The target surface this binder covers is mostly helical. Greasy side chains sit beside lysine, arginine and acidic residues, and a short loop closes one edge. It belongs to a DUF2188 domain-containing protein from Bradyrhizobium sediminis, and the chain modelled here may be one domain of a longer protein.

Target sequence: MSIRRDTWYVAFRHPNGLPEAYARASRTFATELEAKQFAAERLVDGCDDVTAGTLNPHQPKRIIGSSQLPRWLGIDK

The binder is a nanobody, a single antibody domain that meets its target through three loops, CDR1, CDR2 and CDR3. Its residues are numbered sequentially along the chain shown, not by an antibody scheme.

Starting nanobody: QVQLQESGGGLVQAGGSLRLSCAASGSIEWATILTWYRQAPGKQREWVATMRTTGPPSYASSVEGRFTLSRDNAKNTVYLQMNSLKPEDTAVYYCNLRQVRGDYWGQGTQVTVSS

The covered surface runs along target residues 36 to 46, then picks up Pro70, Leu73, Gly74 and Ile75. In the starting model, CDR1 lies over Lys36, Gln37, Ala40 and Leu73, CDR2 meets Glu41 and Asp45, and CDR3 reaches Leu43, Val44 and Ile75. Every structure here is modelled, and every effect on binding is a prediction drawn from those models, not a measurement. Each mutant is built on the current lead and compared with it; a mutant predicted to be better becomes the new lead.

## Tryptophan 30 to serine

Trp30 is in CDR1. Its broad aromatic side chain packs against the target's Lys36, Gln37, Ala40 and Leu73, and also hydrogen-bonds to the backbone of Leu73. The replacement is tryptophan 30 to serine.

This replacement is predicted to render the binder less potent, so the current lead stays. The model finds no placement for Ser30 that can be trusted, so there are no new contacts to read. The likely reason is size: serine is too small to replace the surface that tryptophan covers.

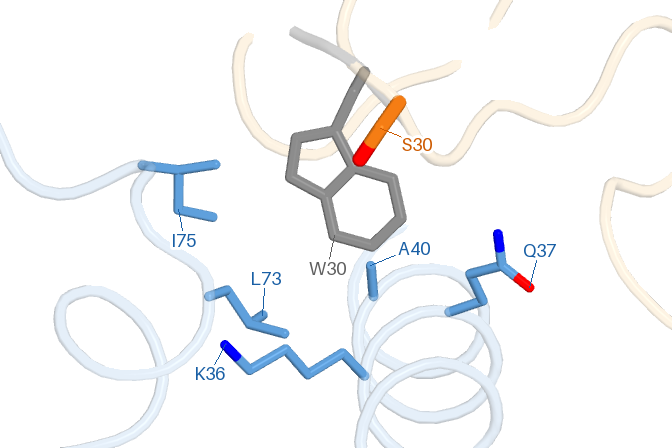
Tryptophan 30 to serine, with the old side chain in gray, the new one in orange, and the target's Lys36, Gln37, Ala40, Leu73 and Ile75 in blue. Each close-up shows one of several predicted models, with close polar atoms joined by dashes; a bond that most other predictions lack is treated as absent in the text.

## Valine 100 to lysine

Val100 is in CDR3, where it packs against two greasy target residues, Leu43 and Ile75. The replacement, valine 100 to lysine, puts a long, positively charged side chain there.

Following this replacement, the binder is predicted to bind the target much less tightly, and the current lead is unchanged. The modelled position of Lys100 is too uncertain to interpret. A charged group probably pays a high price for sitting against nonpolar neighbors, where valine is at home.

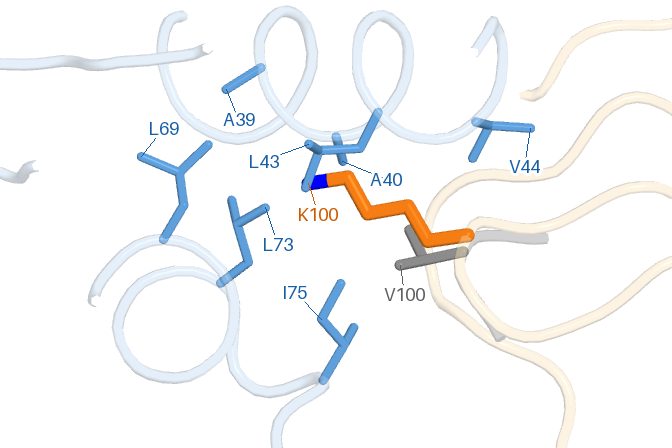
Valine 100 to lysine, the variant laid onto the earlier design's pose, with the target's Ala39, Ala40, Leu43, Val44, Leu69, Leu73 and Ile75.

## Tryptophan 30 to phenylalanine

This mutant returns to Trp30 and its contacts with Lys36, Gln37, Ala40 and Leu73, including the hydrogen bond to the Leu73 backbone. Tryptophan 30 to phenylalanine leaves an aromatic ring but removes the group that can make that bond.

The phenylalanine variant should bind the target about as well as the current lead, by prediction, and it is not carried forward. Phe30 packs against the target's Leu33, Lys36 and Gln37. Its aromatic packing may make up for the lost hydrogen bond.

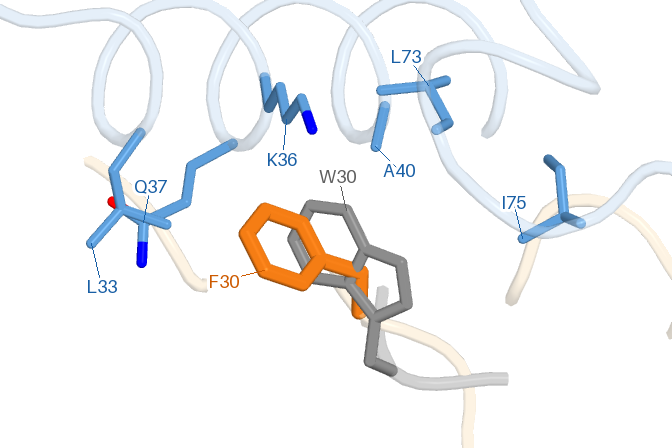
Tryptophan 30 to phenylalanine, with the target's Leu33, Lys36, Gln37, Ala40, Leu73 and Ile75.

## Arginine 52 to asparagine

Arg52, in CDR2, forms a salt bridge with the target's Asp45. It also sits near the target's Arg42, a positive charge like its own. Arginine 52 to asparagine swaps the long charged side chain for a shorter, neutral, polar one.

This one is probably a much worse binder, on the model's prediction, and the current lead stands. Asn52 has no reliably modelled contacts. Asparagine escapes the repulsion from Arg42, but it cannot form a salt bridge with Asp45, and that loss probably matters more.

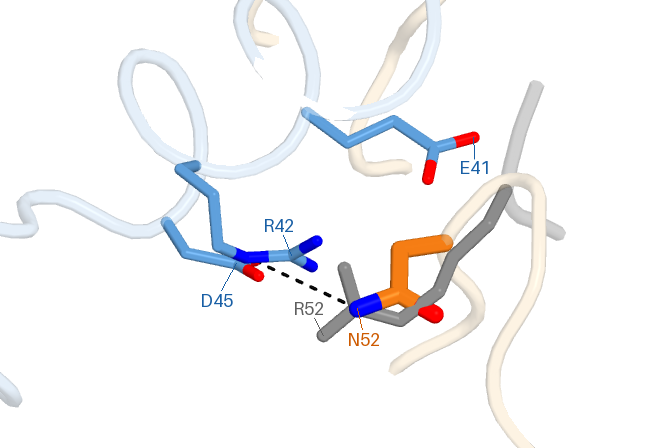
Arginine 52 to asparagine, with the target's Glu41, Arg42 and Asp45.

## Threonine 54 to isoleucine

Thr54, also in CDR2, packs against the target's Gln37 and Glu41. It hydrogen-bonds to Glu41 through both its backbone and its side chain. The replacement is threonine 54 to isoleucine, which is larger and wholly nonpolar.

If isoleucine is engineered in here, the target is expected to find the binder a looser partner, so the current lead stays in place. No dependable pose emerges for Ile54. Isoleucine has no hydroxyl, so it cannot make the side-chain hydrogen bond to Glu41, which is the plainest explanation.

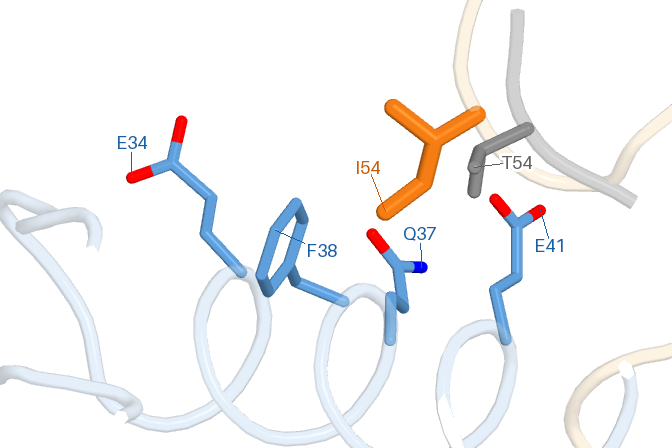
Threonine 54 to isoleucine, with the target's Glu34, Gln37, Phe38 and Glu41.

## Arginine 98 to glutamate

Arg98 is in CDR3, and its side chain packs against the target's Val44. Arginine 98 to glutamate reverses the charge at this position.

In simulations of the complex, the glutamate variant is predicted to bind less favorably than the current lead, which is retained. The model cannot place Glu98 with confidence. Glutamate brings a negative charge to a surface that already carries the target's Glu41 and Asp45, so repulsion may contribute.

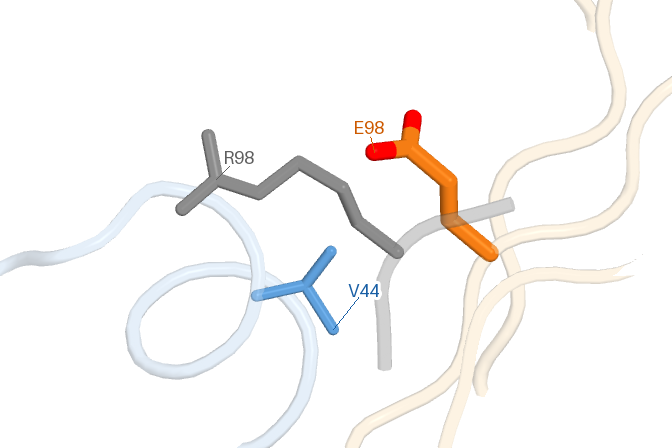
Arginine 98 to glutamate, with the target's Val44.

## Threonine 54 to valine

Thr54 is changed again, with the same starting contacts: packing on Gln37 and Glu41, and backbone and side-chain hydrogen bonds to Glu41. Threonine 54 to valine is a narrower test than isoleucine, because valine is close to threonine in size but lacks the hydroxyl.

The replacement is predicted to render the binder less potent, and the current lead carries on. Val54 cannot be positioned reliably. Since size barely changes, the missing hydroxyl and its hydrogen bond to Glu41 are the likely cause.

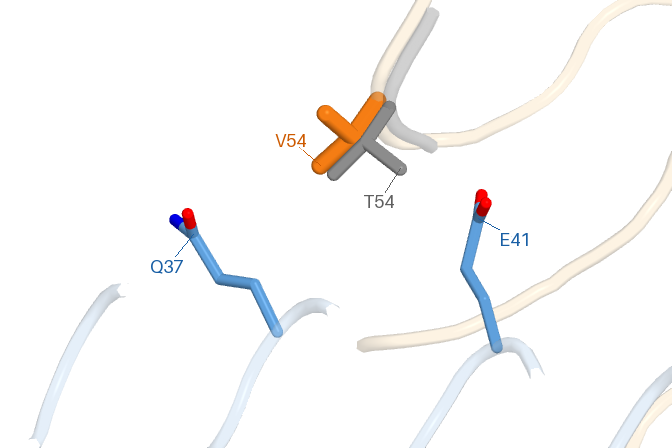
Threonine 54 to valine, the variant laid onto the earlier design's pose, with the target's Gln37 and Glu41.

## Threonine 53 to valine

Thr53 is next door in CDR2. It packs against the target's Glu41, and its backbone hydrogen-bonds to the same residue. Its side chain makes no hydrogen bond in the model. The replacement is threonine 53 to valine.

Following this replacement, the binder is predicted to bind the target more tightly, and the valine mutant becomes the current lead. Val53 still packs against Glu41, and the neighboring Arg52 now packs there too, although the backbone hydrogen bond is no longer seen. Valine perhaps suits this spot because it gives up no side-chain hydrogen bond and is happier than threonine when buried.

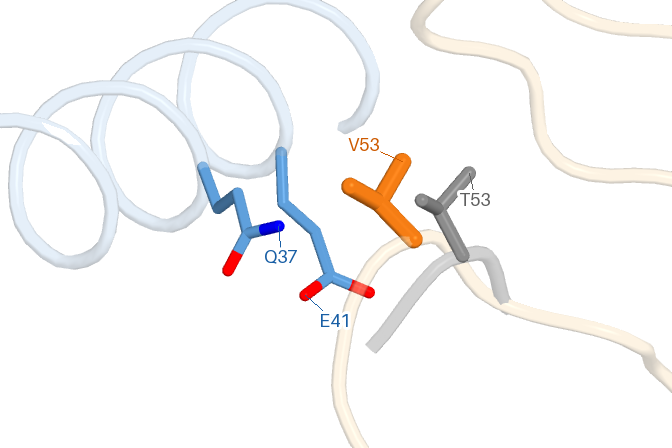
Threonine 53 to valine, with the target's Gln37 and Glu41.

## Alanine 31 to serine, isoleucine 33 to phenylalanine, arginine 101 to phenylalanine

Three replacements arrive together. In CDR1, Ala31 makes only slight contact with the target's Ala40 and Val44, while Ile33 packs against Val44. In CDR3, Arg101 hydrogen-bonds to the backbone of Ile75 and packs against Asp76 and Lys77. They become serine, phenylalanine and phenylalanine.

The triple mutant should bind the target much less tightly than the current lead, by prediction, and is set aside. None of the three new side chains has a trustworthy position. Phenylalanine at 101 cannot make arginine's hydrogen bond, which may be part of the loss, but the three effects cannot be separated.

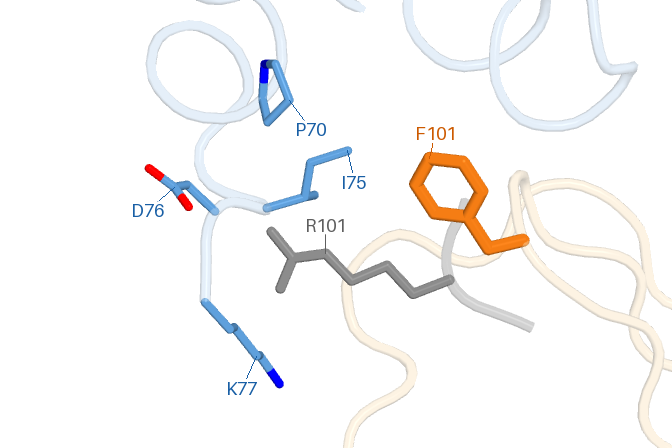
Arginine 101 to phenylalanine, the variant laid onto the earlier design's pose, with the target's Pro70, Ile75, Asp76 and Lys77.

## Leucine 34 to tryptophan, glycine 55 to alanine, valine 100 to tyrosine

This is another triple mutant. Leu34 in CDR1 and Gly55 in CDR2 have no steady contact with the target. Val100 in CDR3 packs against the target's Leu43 and Ile75. They become tryptophan, alanine and tyrosine.

This is probably a better binder, the model predicts, and it becomes the current lead with all three changes. Tyr100 packs against Leu43 and Ile75 and adds Pro70. Trp34 and Ala55 still lack steady contact. In CDR2, Thr54 gains packing on Glu41 while Val53 loses it. Tyrosine's larger aromatic ring may explain the added contact, but the gain belongs to the set and cannot be credited to one member.

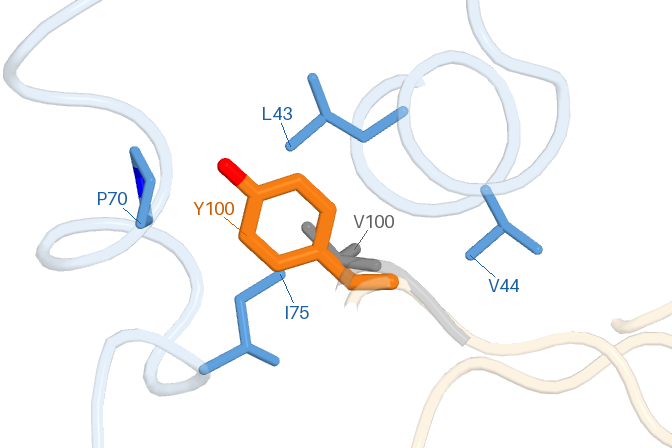
Valine 100 to tyrosine, with the target's Leu43, Val44, Pro70 and Ile75.

## Tyrosine 100 to leucine

Tyr100 now packs against the target's Leu43, Pro70 and Ile75. Tyrosine 100 to leucine tests whether a smaller, purely greasy side chain serves as well.

If leucine is engineered in, the target is expected to find the binder a looser partner, so the current lead keeps Tyr100. Leu100 still packs against Leu43 and Ile75 but not Pro70. Trp30 shifts as well, losing its hydrogen bond to the Leu73 backbone and its packing on Leu73 and Ile75, and gaining Lys36. Leucine probably falls short because it lacks the reach of an aromatic ring.

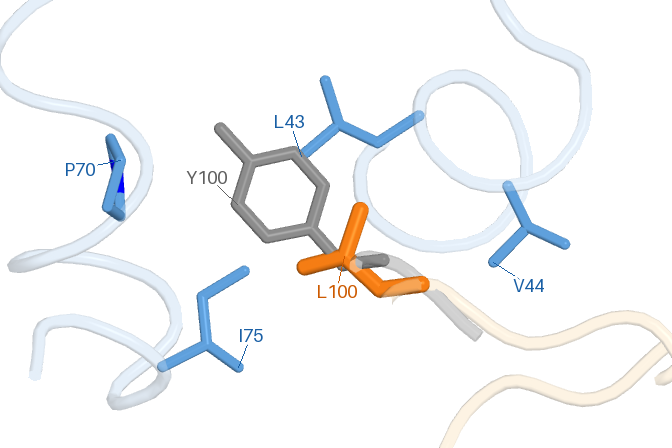
Tyrosine 100 to leucine, with the target's Leu43, Val44, Pro70 and Ile75.

## Arginine 98 to lysine, glutamine 99 to arginine, tyrosine 100 to serine

All three positions are in CDR3. In the current lead, Arg98 packs against the target's Val44 and hydrogen-bonds to its backbone. Gln99 just grazes Val44, and Tyr100 packs against Leu43, Pro70 and Ile75. They become lysine, arginine and serine.

In simulations of the complex, this triple mutant is predicted to bind far less favorably than the current lead, which remains. None of the new side chains settles into a believable position. Serine is too small and polar to replace tyrosine's packing, which may account for some of the loss, though the shares of the three cannot be told apart.

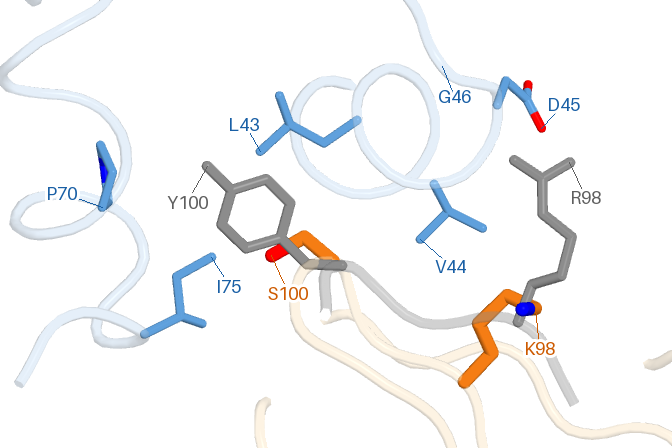
Tyrosine 100 to serine and arginine 98 to lysine, with the target's Leu43, Val44, Asp45, Gly46, Pro70 and Ile75.

## Arginine 52 to glycine, threonine 54 to valine, tyrosine 100 to isoleucine

Arg52 now forms salt bridges with both Glu41 and Asp45 of the target and packs against Glu41, still close to the like-charged Arg42. Thr54 packs against Gln37 and Glu41 and has its two hydrogen bonds to Glu41. Tyr100 packs against Leu43, Pro70 and Ile75. They become glycine, valine and isoleucine.

Together these replacements are predicted to render the binder much less potent, and the current lead holds. No reliable contacts can be assigned to the new residues. Glycine has no side chain to form a salt bridge, a probable contributor, but this mutant does not isolate it.

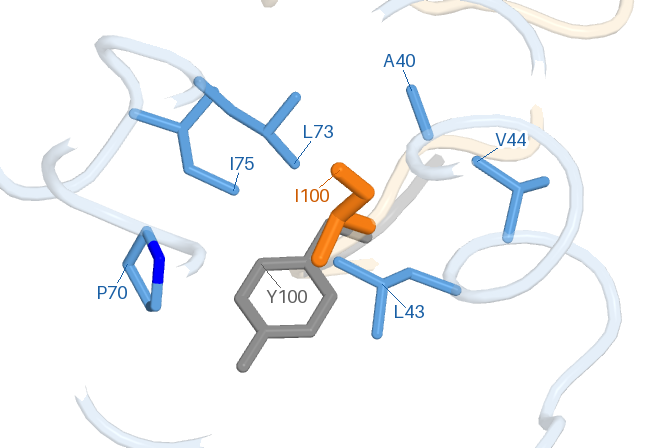
Tyrosine 100 to isoleucine, with the target's Ala40, Leu43, Val44, Pro70, Leu73 and Ile75.

## Threonine 54 to lysine

Thr54 has the same contacts as before: packing on Gln37 and Glu41, with backbone and side-chain hydrogen bonds to Glu41. Threonine 54 to lysine offers that acidic residue a positive charge.

Following this replacement, the binder is predicted to bind the target much less tightly, and the current lead keeps its threonine. The model gives no firm position for Lys54. Opposite charge alone evidently does not rescue the prediction; lysine's length may not suit a spot that holds a small side chain.

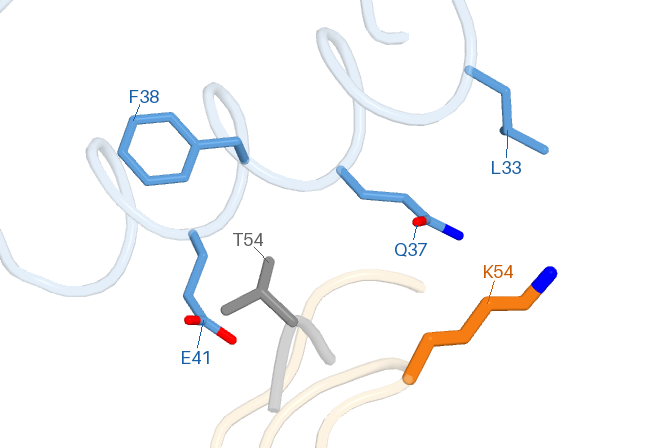
Threonine 54 to lysine, the variant laid onto the earlier design's pose, with the target's Leu33, Gln37, Phe38 and Glu41.

## Glutamine 99 to leucine

Gln99 sits in CDR3 between two residues with firm contacts, but itself only brushes the target's Val44. Glutamine 99 to leucine exchanges a polar side chain for a greasy one of similar size.

The leucine variant should bind the target much less tightly than the current lead, by prediction, and is not kept. Leu99 makes the same marginal contact with Val44, so the contacts do not explain the size of this drop.

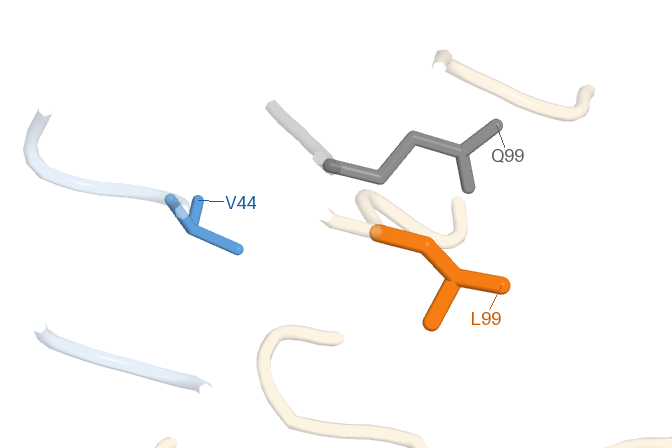
Glutamine 99 to leucine, with the target's Val44.

## Arginine 52 to tyrosine

Arg52 has its salt bridges to Glu41 and Asp45, its packing on Glu41, and the nearby like charge of Arg42. Arginine 52 to tyrosine substitutes a large aromatic side chain with no positive charge.

This is probably a much worse binder, as modelled, and the current lead is unchanged. Tyr52 has no well-defined pose. Tyrosine has bulk and can hydrogen-bond, but it cannot form salt bridges with the two acids, which is the likely problem.

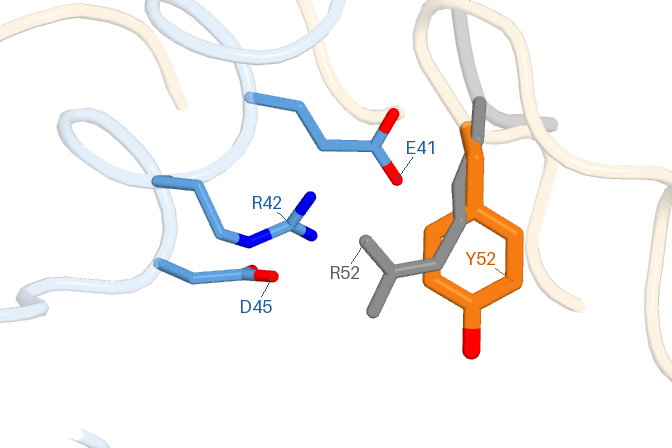
Arginine 52 to tyrosine, with the target's Glu41, Arg42 and Asp45.

## Valine 53 to isoleucine

In the current lead, Val53 packs against the target's Gln37, and its backbone hydrogen-bonds to Glu41. Valine 53 to isoleucine adds a little more greasy bulk.

With isoleucine engineered in, the target is expected to find the binder a tighter partner, and this mutant becomes the current lead. Ile53 packs against both Gln37 and Glu41 and has the same backbone hydrogen bond, while Trp30 loses its packing on Leu73. The slightly larger side chain probably helps by covering more of the target.

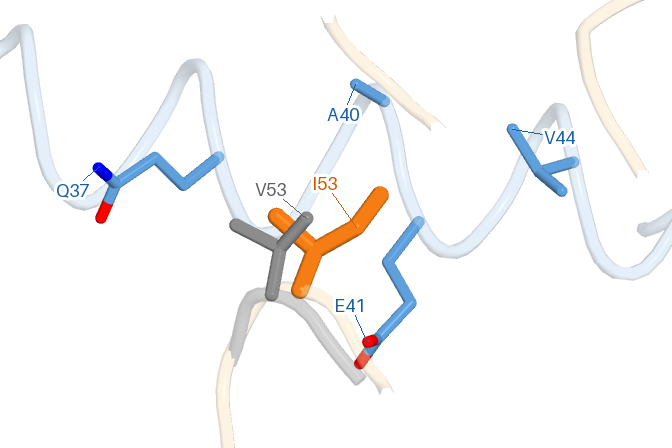
Valine 53 to isoleucine, with the target's Gln37, Ala40, Glu41 and Val44.

## Tryptophan 30 to serine, beside isoleucine 53

Trp30 is changed to serine once more, now in the lead that carries Ile53. Here Trp30 packs against the target's Gln37, Ala40 and Ile75 and hydrogen-bonds to the backbone of Leu73.

In simulations of the complex, the serine variant is predicted to bind less favorably than the current lead, which stays. Ser30 has no steady contact with the target. Ala31 picks up packing on Ala40, and Ile33 on Glu41, but these apparently do not compensate for the lost aromatic surface.

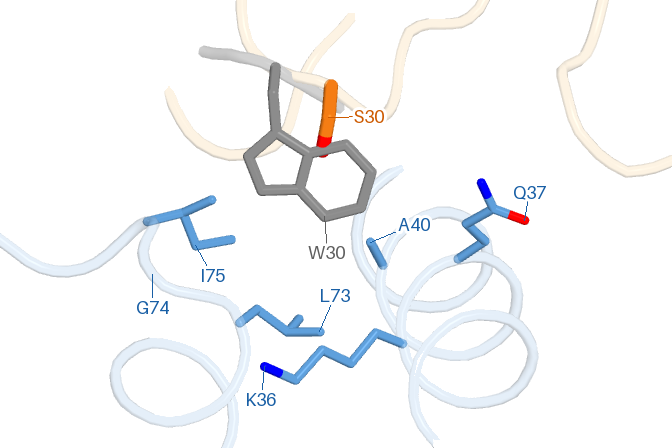
Tryptophan 30 to serine, with the target's Lys36, Gln37, Ala40, Leu73, Gly74 and Ile75.

## What this target wants from a binder

The best design overall is the mutant that introduced Ile53. It also carries Trp34, Ala55 and Tyr100, and it is predicted to bind far better than the starting nanobody.

Final nanobody: QVQLQESGGGLVQAGGSLRLSCAASGSIEWATIWTWYRQAPGKQREWVATMRITAPPSYASSVEGRFTLSRDNAKNTVYLQMNSLKPEDTAVYYCNLRQYRGDYWGQGTQVTVSS

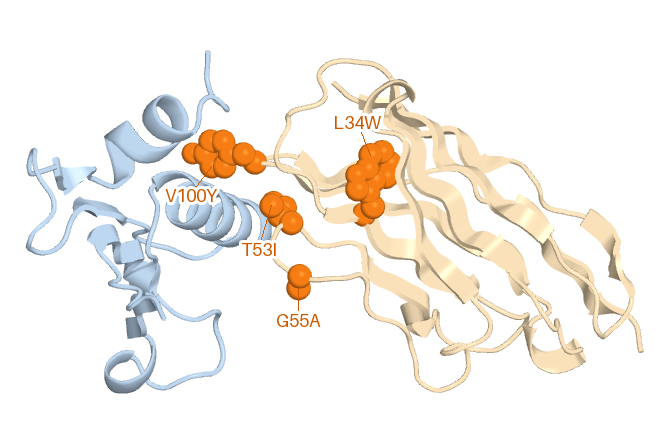
The whole final complex, with the target in pale blue, the binder in pale orange, and the side chains that differ from the start as orange spheres.

The predictions favor a binder that matches each part of this surface with its own chemistry. At position 30, near Gln37, Ala40 and Ile75, they favor an aromatic side chain: phenylalanine does about as well as tryptophan, and serine falls short in two different leads. At position 100, facing Leu43, Pro70 and Ile75, they favor tyrosine over leucine. Lysine is strongly disfavored there. Serine and isoleucine appear only in losing combinations, so their own effects remain open, as does tyrosine's share of the gain it arrived with.

CDR2 has to answer Glu41 and Asp45. Position 52 calls for arginine, whose positive charge can pair with both acids; asparagine and tyrosine are each predicted to be much worse. Position 54 calls for threonine, small and able to hydrogen-bond to Glu41. Isoleucine, valine and lysine all do worse, so neither grease nor positive charge is a substitute. Position 53, right beside it, favors greasy side chains, with valine ahead of threonine and isoleucine ahead of valine.

At position 98, near Val44, arginine is favored over glutamate, while lysine has been seen only in a losing combination. Position 99 does not tolerate leucine in the predictions, for reasons the contacts do not show. The roles of Trp34 and Ala55 are also unresolved, since neither touches the target steadily and neither was tested alone. The main things to avoid are charge against the greasy patch around Leu43 and Ile75, loss of the positive charge at 52, and loss of the hydroxyl at 54.